# A minibinder for an NmrA-like domain-containing protein

The target is an NmrA-like domain-containing protein from a Verrucomicrobiota bacterium.

Target sequence: MSAIGVDTESFKFGEWHAAGERHIRESGLAFTFLRPNSFMQNFINYFPPRDGVIYLPWGNGRASFVDTRDIATAAAEVLITRDHEGKTYTLTGPAALGIAEVANILSEAAGREINYVDLPESAARDGMLQAGLPQWQVDALMELHAINKQNLWSTVTSDIEEVSGKPPIEFAQFARDHAEKFRAS

Starting binder: FYEHAVVIEAPAGFNPLDASMDEDSDDDYTVRTYYFTLGGEKIEIELTYDHDTGDVDVDISFYN

In silico complex, binder last:
Amino acid sequence: MSAIGVDTESFKFGEWHAAGERHIRESGLAFTFLRPNSFMQNFINYFPPRDGVIYLPWGNGRASFVDTRDIATAAAEVLITRDHEGKTYTLTGPAALGIAEVANILSEAAGREINYVDLPESAARDGMLQAGLPQWQVDALMELHAINKQNLWSTVTSDIEEVSGKPPIEFAQFARDHAEKFRAS
Amino acid sequence: FYEHAVVIEAPAGFNPLDASMDEDSDDDYTVRTYYFTLGGEKIEIELTYDHDTGDVDVDISFYN
Repeated sequence: MSAIGVDTESFKFGEWHAAGERHIRESGLAFTFLRPNSFMQNFINYFPPRDGVIYLPWGNGRASFVDTRDIATAAAEVLITRDHEGKTYTLTGPAALGIAEVANILSEAAGREINYVDLPESAARDGMLQAGLPQWQVDALMELHAINKQNLWSTVTSDIEEVSGKPPIEFAQFARDHAEKFRAS
Repeated sequence: FYEHAVVIEAPAGFNPLDASMDEDSDDDYTVRTYYFTLGGEKIEIELTYDHDTGDVDVDISFYN
């Protein structure tokens, strides 16, 4: 967990909500907590299609993917106003999507076929280790994948719009904005 | 400027050591720039406070 505007300690996912919040409340600063869902940019930076295939261990799990541009806009709005002190926002995109749906949206934007292949969790872990990701990052990503596989993060909120004053970016728009990256290779 | 911290709770790829802030000012402006990483995306939020008007301009930049 990181705070913009002050230094904070890193925390494991499941422990971040309670321990991190207490530590920051005790600092004496006014704080706002942003809890984003899975990032749309993960399909560029962490699990991009390989030869037109997205490999993830999500089964039929769904997430309300959020664009990091919307997270940054929300952070900036919180930094410049007093209206958000002590609040916690759950930042989501506008729709809960499964990976097959994501693959279809990316296919339309890229003008080529992109498909989803569900992996066993052990294969996903092994693949990340073989790609050279450090153990701590692999552990964190596998925890995220397990949460998403179980639909524990499929809730959609209006908090991006509440904070930023504009609707969150749709996955299709994100896909069009980055179409060249999904066309390549 | 309003002194307010934003905490982003993200389990993977996000590290508090990657978050920082610089501030510089002159008679006309104070500029505060926040640097952080979200999911492999490097982000700058630049806030420019105009001492004459009290307005704050926001510029958000993304780097790979």

All structures and binding outcomes described here come from computation, with no experimental measurement behind them.

## E3L, E9M and L47W

The mutant combining E3L, E9M and L47W ranks far lower than the starting design, and its position on the target is uncertain. Binder E9, in the loop after strand 1, forms a salt bridge with target R35, which methionine cannot replace. Tryptophan also adds bulk where binder L47 meets target I80. Either could contribute, while binder E3 only grazes target A30.

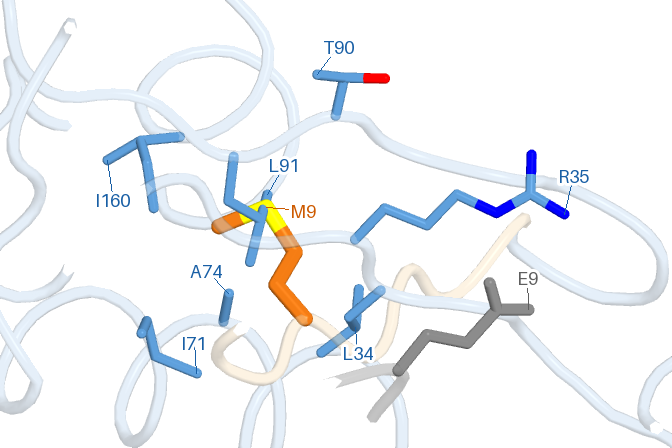
E9M is shown near target L34 and R35, overlaid on the earlier pose, with the old side chain gray, the new one orange and target residues blue. Only one of the repeated predictions is pictured each time, with dashes for its possible hydrogen bonds; the discussion ignores those that don't recur across predictions.

## E3K and A5Q

Together, E3K and A5Q are predicted to be harmless, but bring no gain. Despite the charge reversal, binder residue 3 still just brushes target A30. Q5 keeps strand 1's backbone hydrogen bonds to target A30 and T32 and adds a hydrogen bond to target H17 as the binder shifts. The starting design stays.

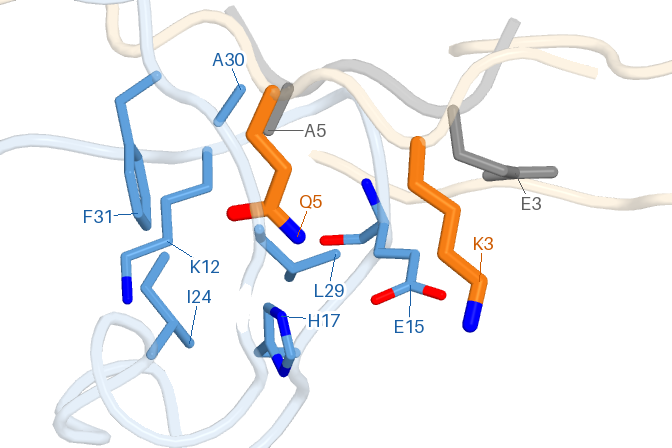
A5Q and E3K are shown with target H17, A30 and F31.

## E3D, H4N and A12P

With E3D, H4N and A12P, the binder is predicted to bind more tightly. H4 lay against target F31 and H84, among others. The smaller N4 gives up that packing and a hydrogen bond to target T32, but its amide bonds to the backbone of target V78 and T81. D3 remains peripheral. P12 loses alanine's contact with target A140, yet may stiffen the loop, and nearby binder F14 now reaches target N42. No substitution can be credited alone, and all three are carried forward.

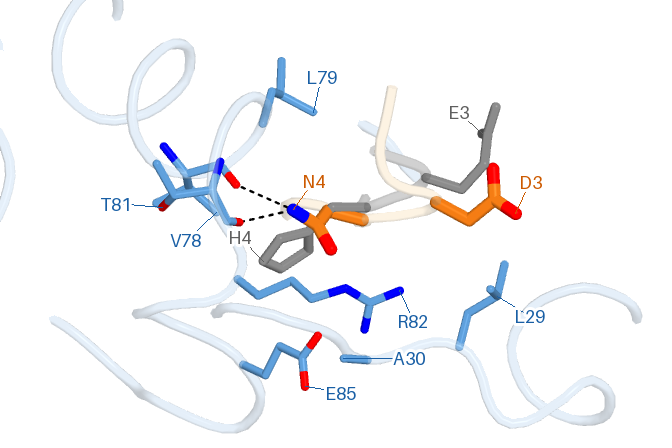
H4N and E3D are shown with target A30, V78 and T81.

## E9D, F36Y, I45L and I60L

Though conservative, E9D, F36Y, I45L and I60L rank far lower than the best design so far. The shorter D9 keeps its charge but loses the salt bridge to target R35, hydrogen-bonding to target H17 instead. Y36 loses phenylalanine's contact with target F13. L45 retains target A76 but lets go of A75, while L60 keeps isoleucine's partners. Reach and shape may therefore matter as much as chemical class.

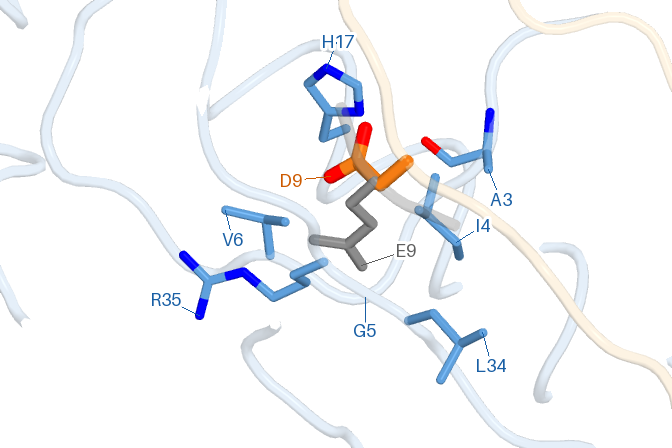
E9D is shown with target H17, L34 and R35.

## V7I, P12F and I45D

The combination of V7I, P12F and I45D is predicted to weaken binding greatly. I7 preserves the backbone pairing with target T32 and L34, and F12 finds target W136 and A140. However, D45 puts a charge where isoleucine covered target A75 and A76, probably a poor trade. In the altered pose, binder E9 also approaches the like-charged target E21, and binder F14 leaves target N42 and Y46.

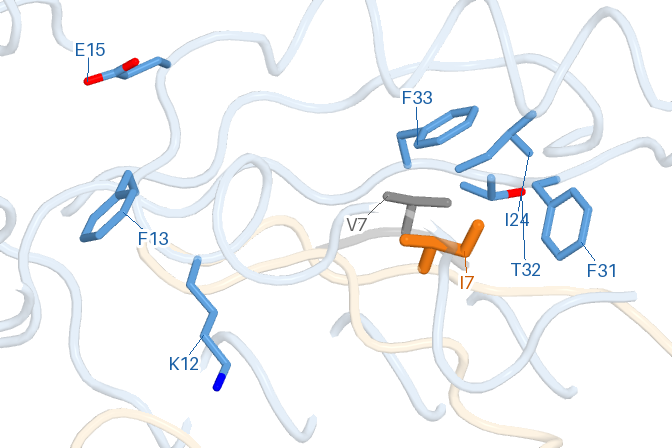
V7I is shown with target I24, F31, T32 and F33.

## A5I, E9H, P16A and A19I

A far lower rank follows from A5I, E9H, P16A and A19I, with no reliable placement of the binder. Histidine removes the negative charge facing target R35, and isoleucine enlarges the alanine beside target F31. The loop residues that touched target F11 and F13, binder P16 and A19, change too, so the cause stays open.

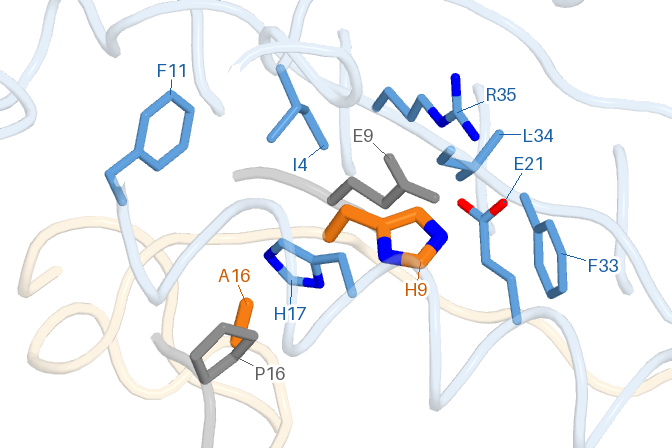
E9H and P16A are shown with target F11, H17 and R35.

## Y2P, G13P, A19V and G39A

Y2P, G13P, A19V and G39A are predicted to strengthen binding. A39 keeps glycine's backbone hydrogen bond to target N45 and adds a methyl group against target F39 and Q41. P13 rests on target Y46, which glycine only skimmed, and may restrain the loop. These gains perhaps outweigh the losses: P2 gives up most of tyrosine's contact with target I80, T81 and R82, and V19 leaves target F13. This mutant becomes the best design so far.

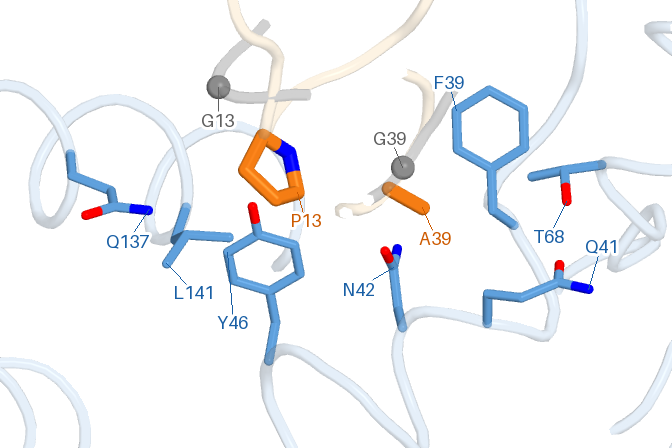
G39A and G13P are shown with target F39, Q41 and Y46.

## A5F, P13S, L47V and I60Q

The mutant carrying A5F, P13S, L47V and I60Q is predicted to bind more weakly. F5 gains no new partner beyond alanine's, and the smaller V47 still meets target I80. S13 trades target Y46 for A140 and L141, while Q60 exchanges nonpolar contact with target A72 for hydrogen bonds to T73. Such bonds must compete with water, and may not repay the lost packing or proline's rigidity.

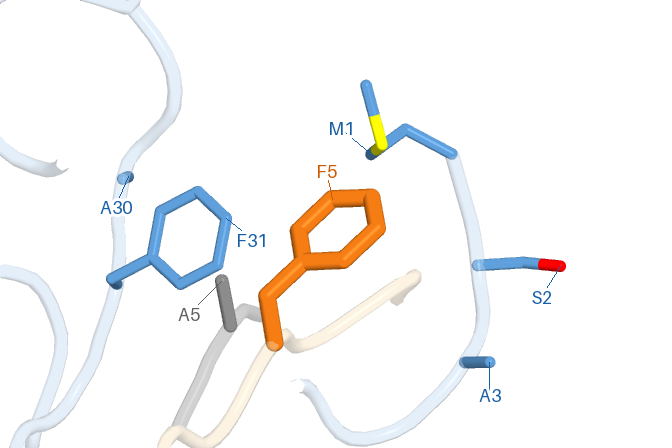
A5F is shown with target A30 and F31.

## D3T, N4L, P13G and L38S

D3T, N4L, P13G and L38S are predicted to be very harmful, leaving the binding mode unresolved. D3 had no persistent partner, but leucine cannot reproduce N4's amide bonds to the backbone of target V78, L79 and T81. Serine removes the hydrophobic side chain that binder L38 sets against target F39, T68 and I71, and glycine likely loosens the loop. Several supports may fail together.

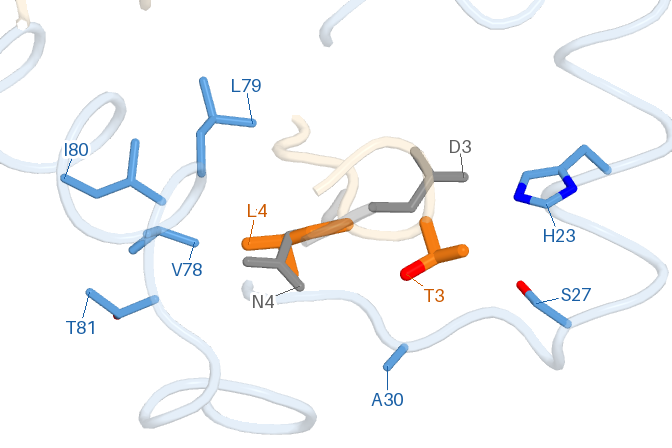
N4L and D3T are overlaid on the earlier pose, with target V78, L79 and T81.

## A10L and V58T

The pair A10L and V58T leaves the ranking essentially unchanged. L10 meets target F39 as alanine did, and T58, shaped much like valine, stays against target I80. Elsewhere, binder F14 gains target F39 and Y46 while binder L38 loses target F39, so the rearrangements may cancel. Neither substitution is kept.

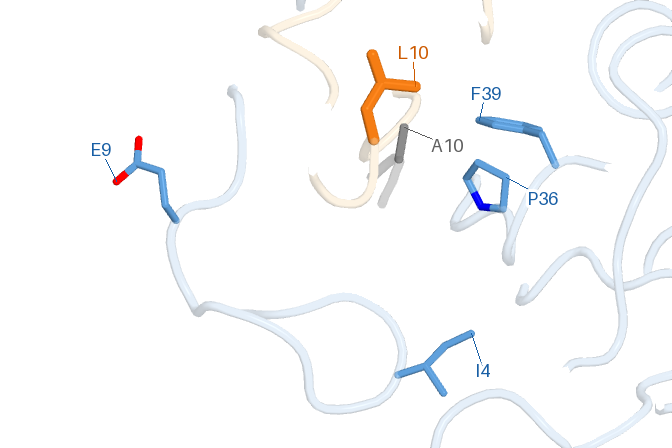
A10L is shown with target P36 and F39.

## A5T, V19R and V56A

With A5T, V19R and V56A the design ranks far lower, and no dependable complex emerges. Alanine shortens the side chain that binder V56 presents to target I80. Threonine adds a branch beside target F31, and arginine charges a loop position that had no lasting partner. The earlier contacts do not readily explain so large a drop.

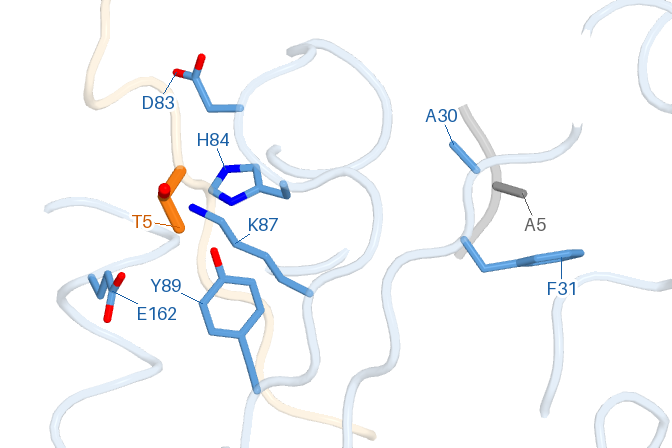
A5T is overlaid on the earlier pose, with target A30 and F31.

## P16E and S20T

P16E and S20T are predicted to be helpful, and both are kept. P16 only brushed target D7 and E9, and neither new side chain holds on to the target, so the benefit is probably indirect. Threonine suits β-strands and may steady strand 2. Elsewhere, binder E9, P11 and P13 gain contact with target F33, L144 and W136 respectively, although other contacts, including binder P11 with target P36, disappear.

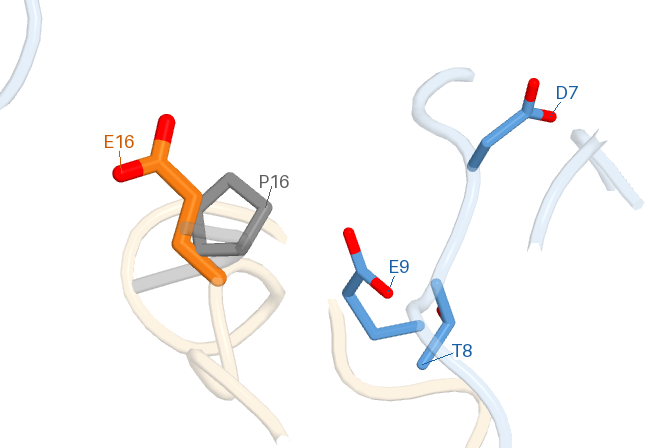
P16E is shown with target D7, T8 and E9.

## E9D, F14I, A39Q and L47R

Against the new best design, E9D, F14I, A39Q and L47R rank far lower, without a trustworthy docked structure. Aspartate again shortens the acid facing target R35. Isoleucine removes the ring that binder F14 places among target F39, N42, Y46 and L144. Glutamine may crowd target F39, and arginine brings charge to the nonpolar target L79 and I80. Any of these could be costly.

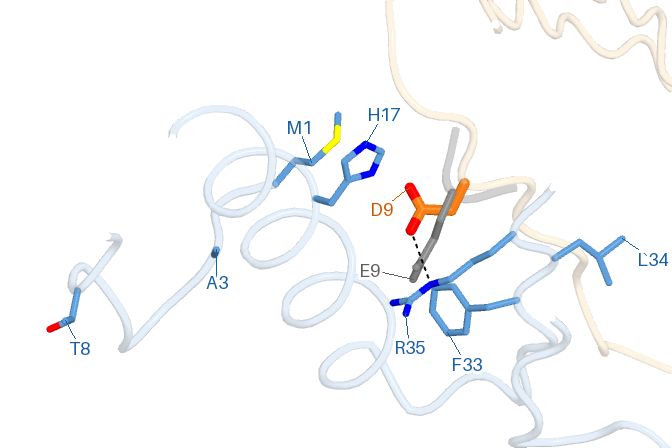
E9D is shown with target F33, L34 and R35.

## P2Y, F14Y and V19A

The set P2Y, F14Y and V19A is predicted to weaken binding. Restoring Y2 recovers target T81 and R82, while restoring A19 loses valine's current contact with target F11. Y14 keeps phenylalanine's partners, adds target L141 and hydrogen-bonds to target N42. Burying its hydroxyl may carry a cost, and binder I43 loses target A72, but the contacts give no clear explanation.

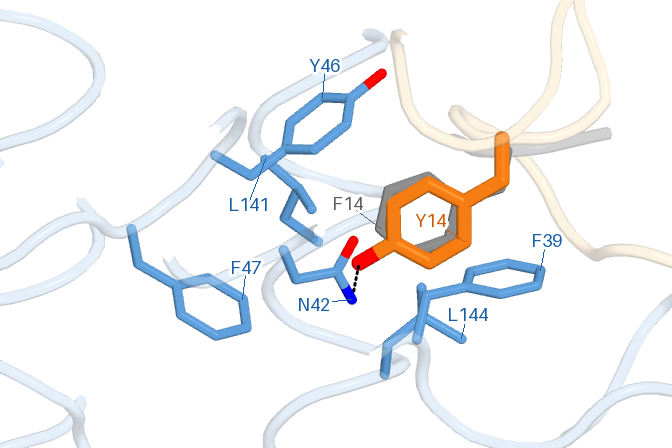
F14Y is shown with target F39, N42, Y46 and L144.

## F1L, L17K and I45K

F1L, L17K and I45K rank far lower, and the binder's placement becomes doubtful. Binder F1 and L17 had no stable target partners, though they could matter to the fold. I45 covered target A76, an unpromising site for lysine's charge. Leucine, aspartate and lysine here have all accompanied large drops, suggesting that both shape and hydrophobicity count, although none was tested alone.

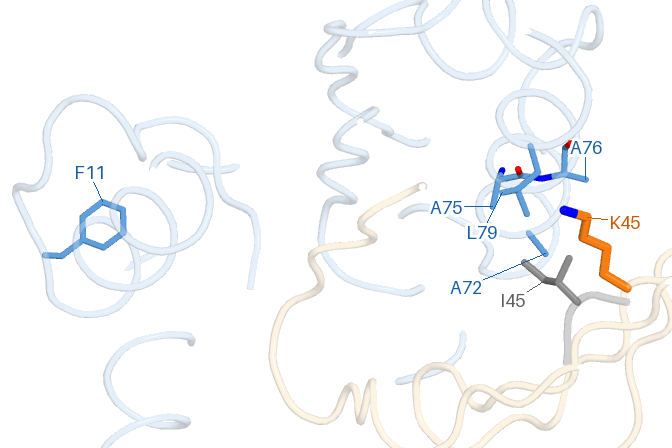
I45K is shown with target A72, A75 and A76.

## The final design and what the target favors

The best design overall ranks far higher than the start and has a confidently predicted interface. It carries Y2P, E3D, H4N, A12P, G13P, P16E, A19V, S20T and G39A.

Final binder: FPDNAVVIEAPPPFNELDVTMDEDSDDDYTVRTYYFTLAGEKIEIELTYDHDTGDVDVDISFYN

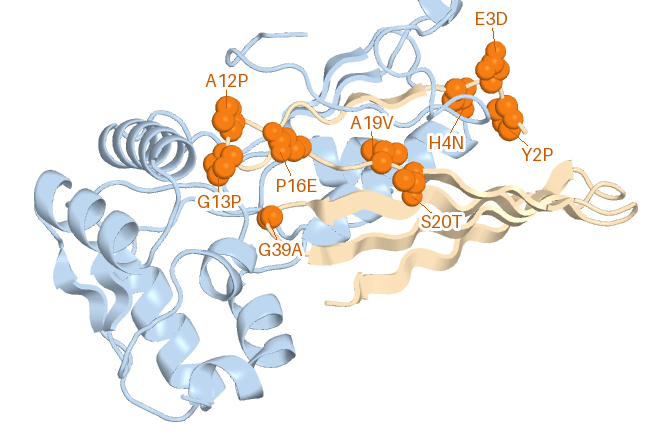
The final complex is shown with the target pale blue, the binder pale orange and side chains that differ from the start as orange spheres.

The predictions favor a binder that pairs strand 1 with the target's strand, through backbone hydrogen bonds from binder A5, V7 and E9 to target T32 and L34. At one end, binder N4 offers an amide to the target backbone around V78 to T81. At the other, position 9 appears to need glutamate's charge and length to reach target R35.

The binder's sheet should present nonpolar side chains to the target's helices: L38 against target F39, T68 and I71, and I43, I45, L47, V56, V58, I60 and F62 along the stretch from target R69 to I80. Small A39 fits beside target F39, and both it and binder E41 hydrogen-bond to target N45. The loop favors prolines at 11 to 13, with P11 and P13 facing the target around W136 to L144 and W153, followed by phenylalanine at 14 near target Y46.

Since substitutions always came in groups, the cautions are inferences. The predictions argue against replacing binder E9 or I45, putting charge at 47, or stripping nonpolar bulk from 14, 38 or 56. They also give no reason to chase extra hydrogen bonds, since those added by binder Q5, Y14 and Q60 came with no predicted gain.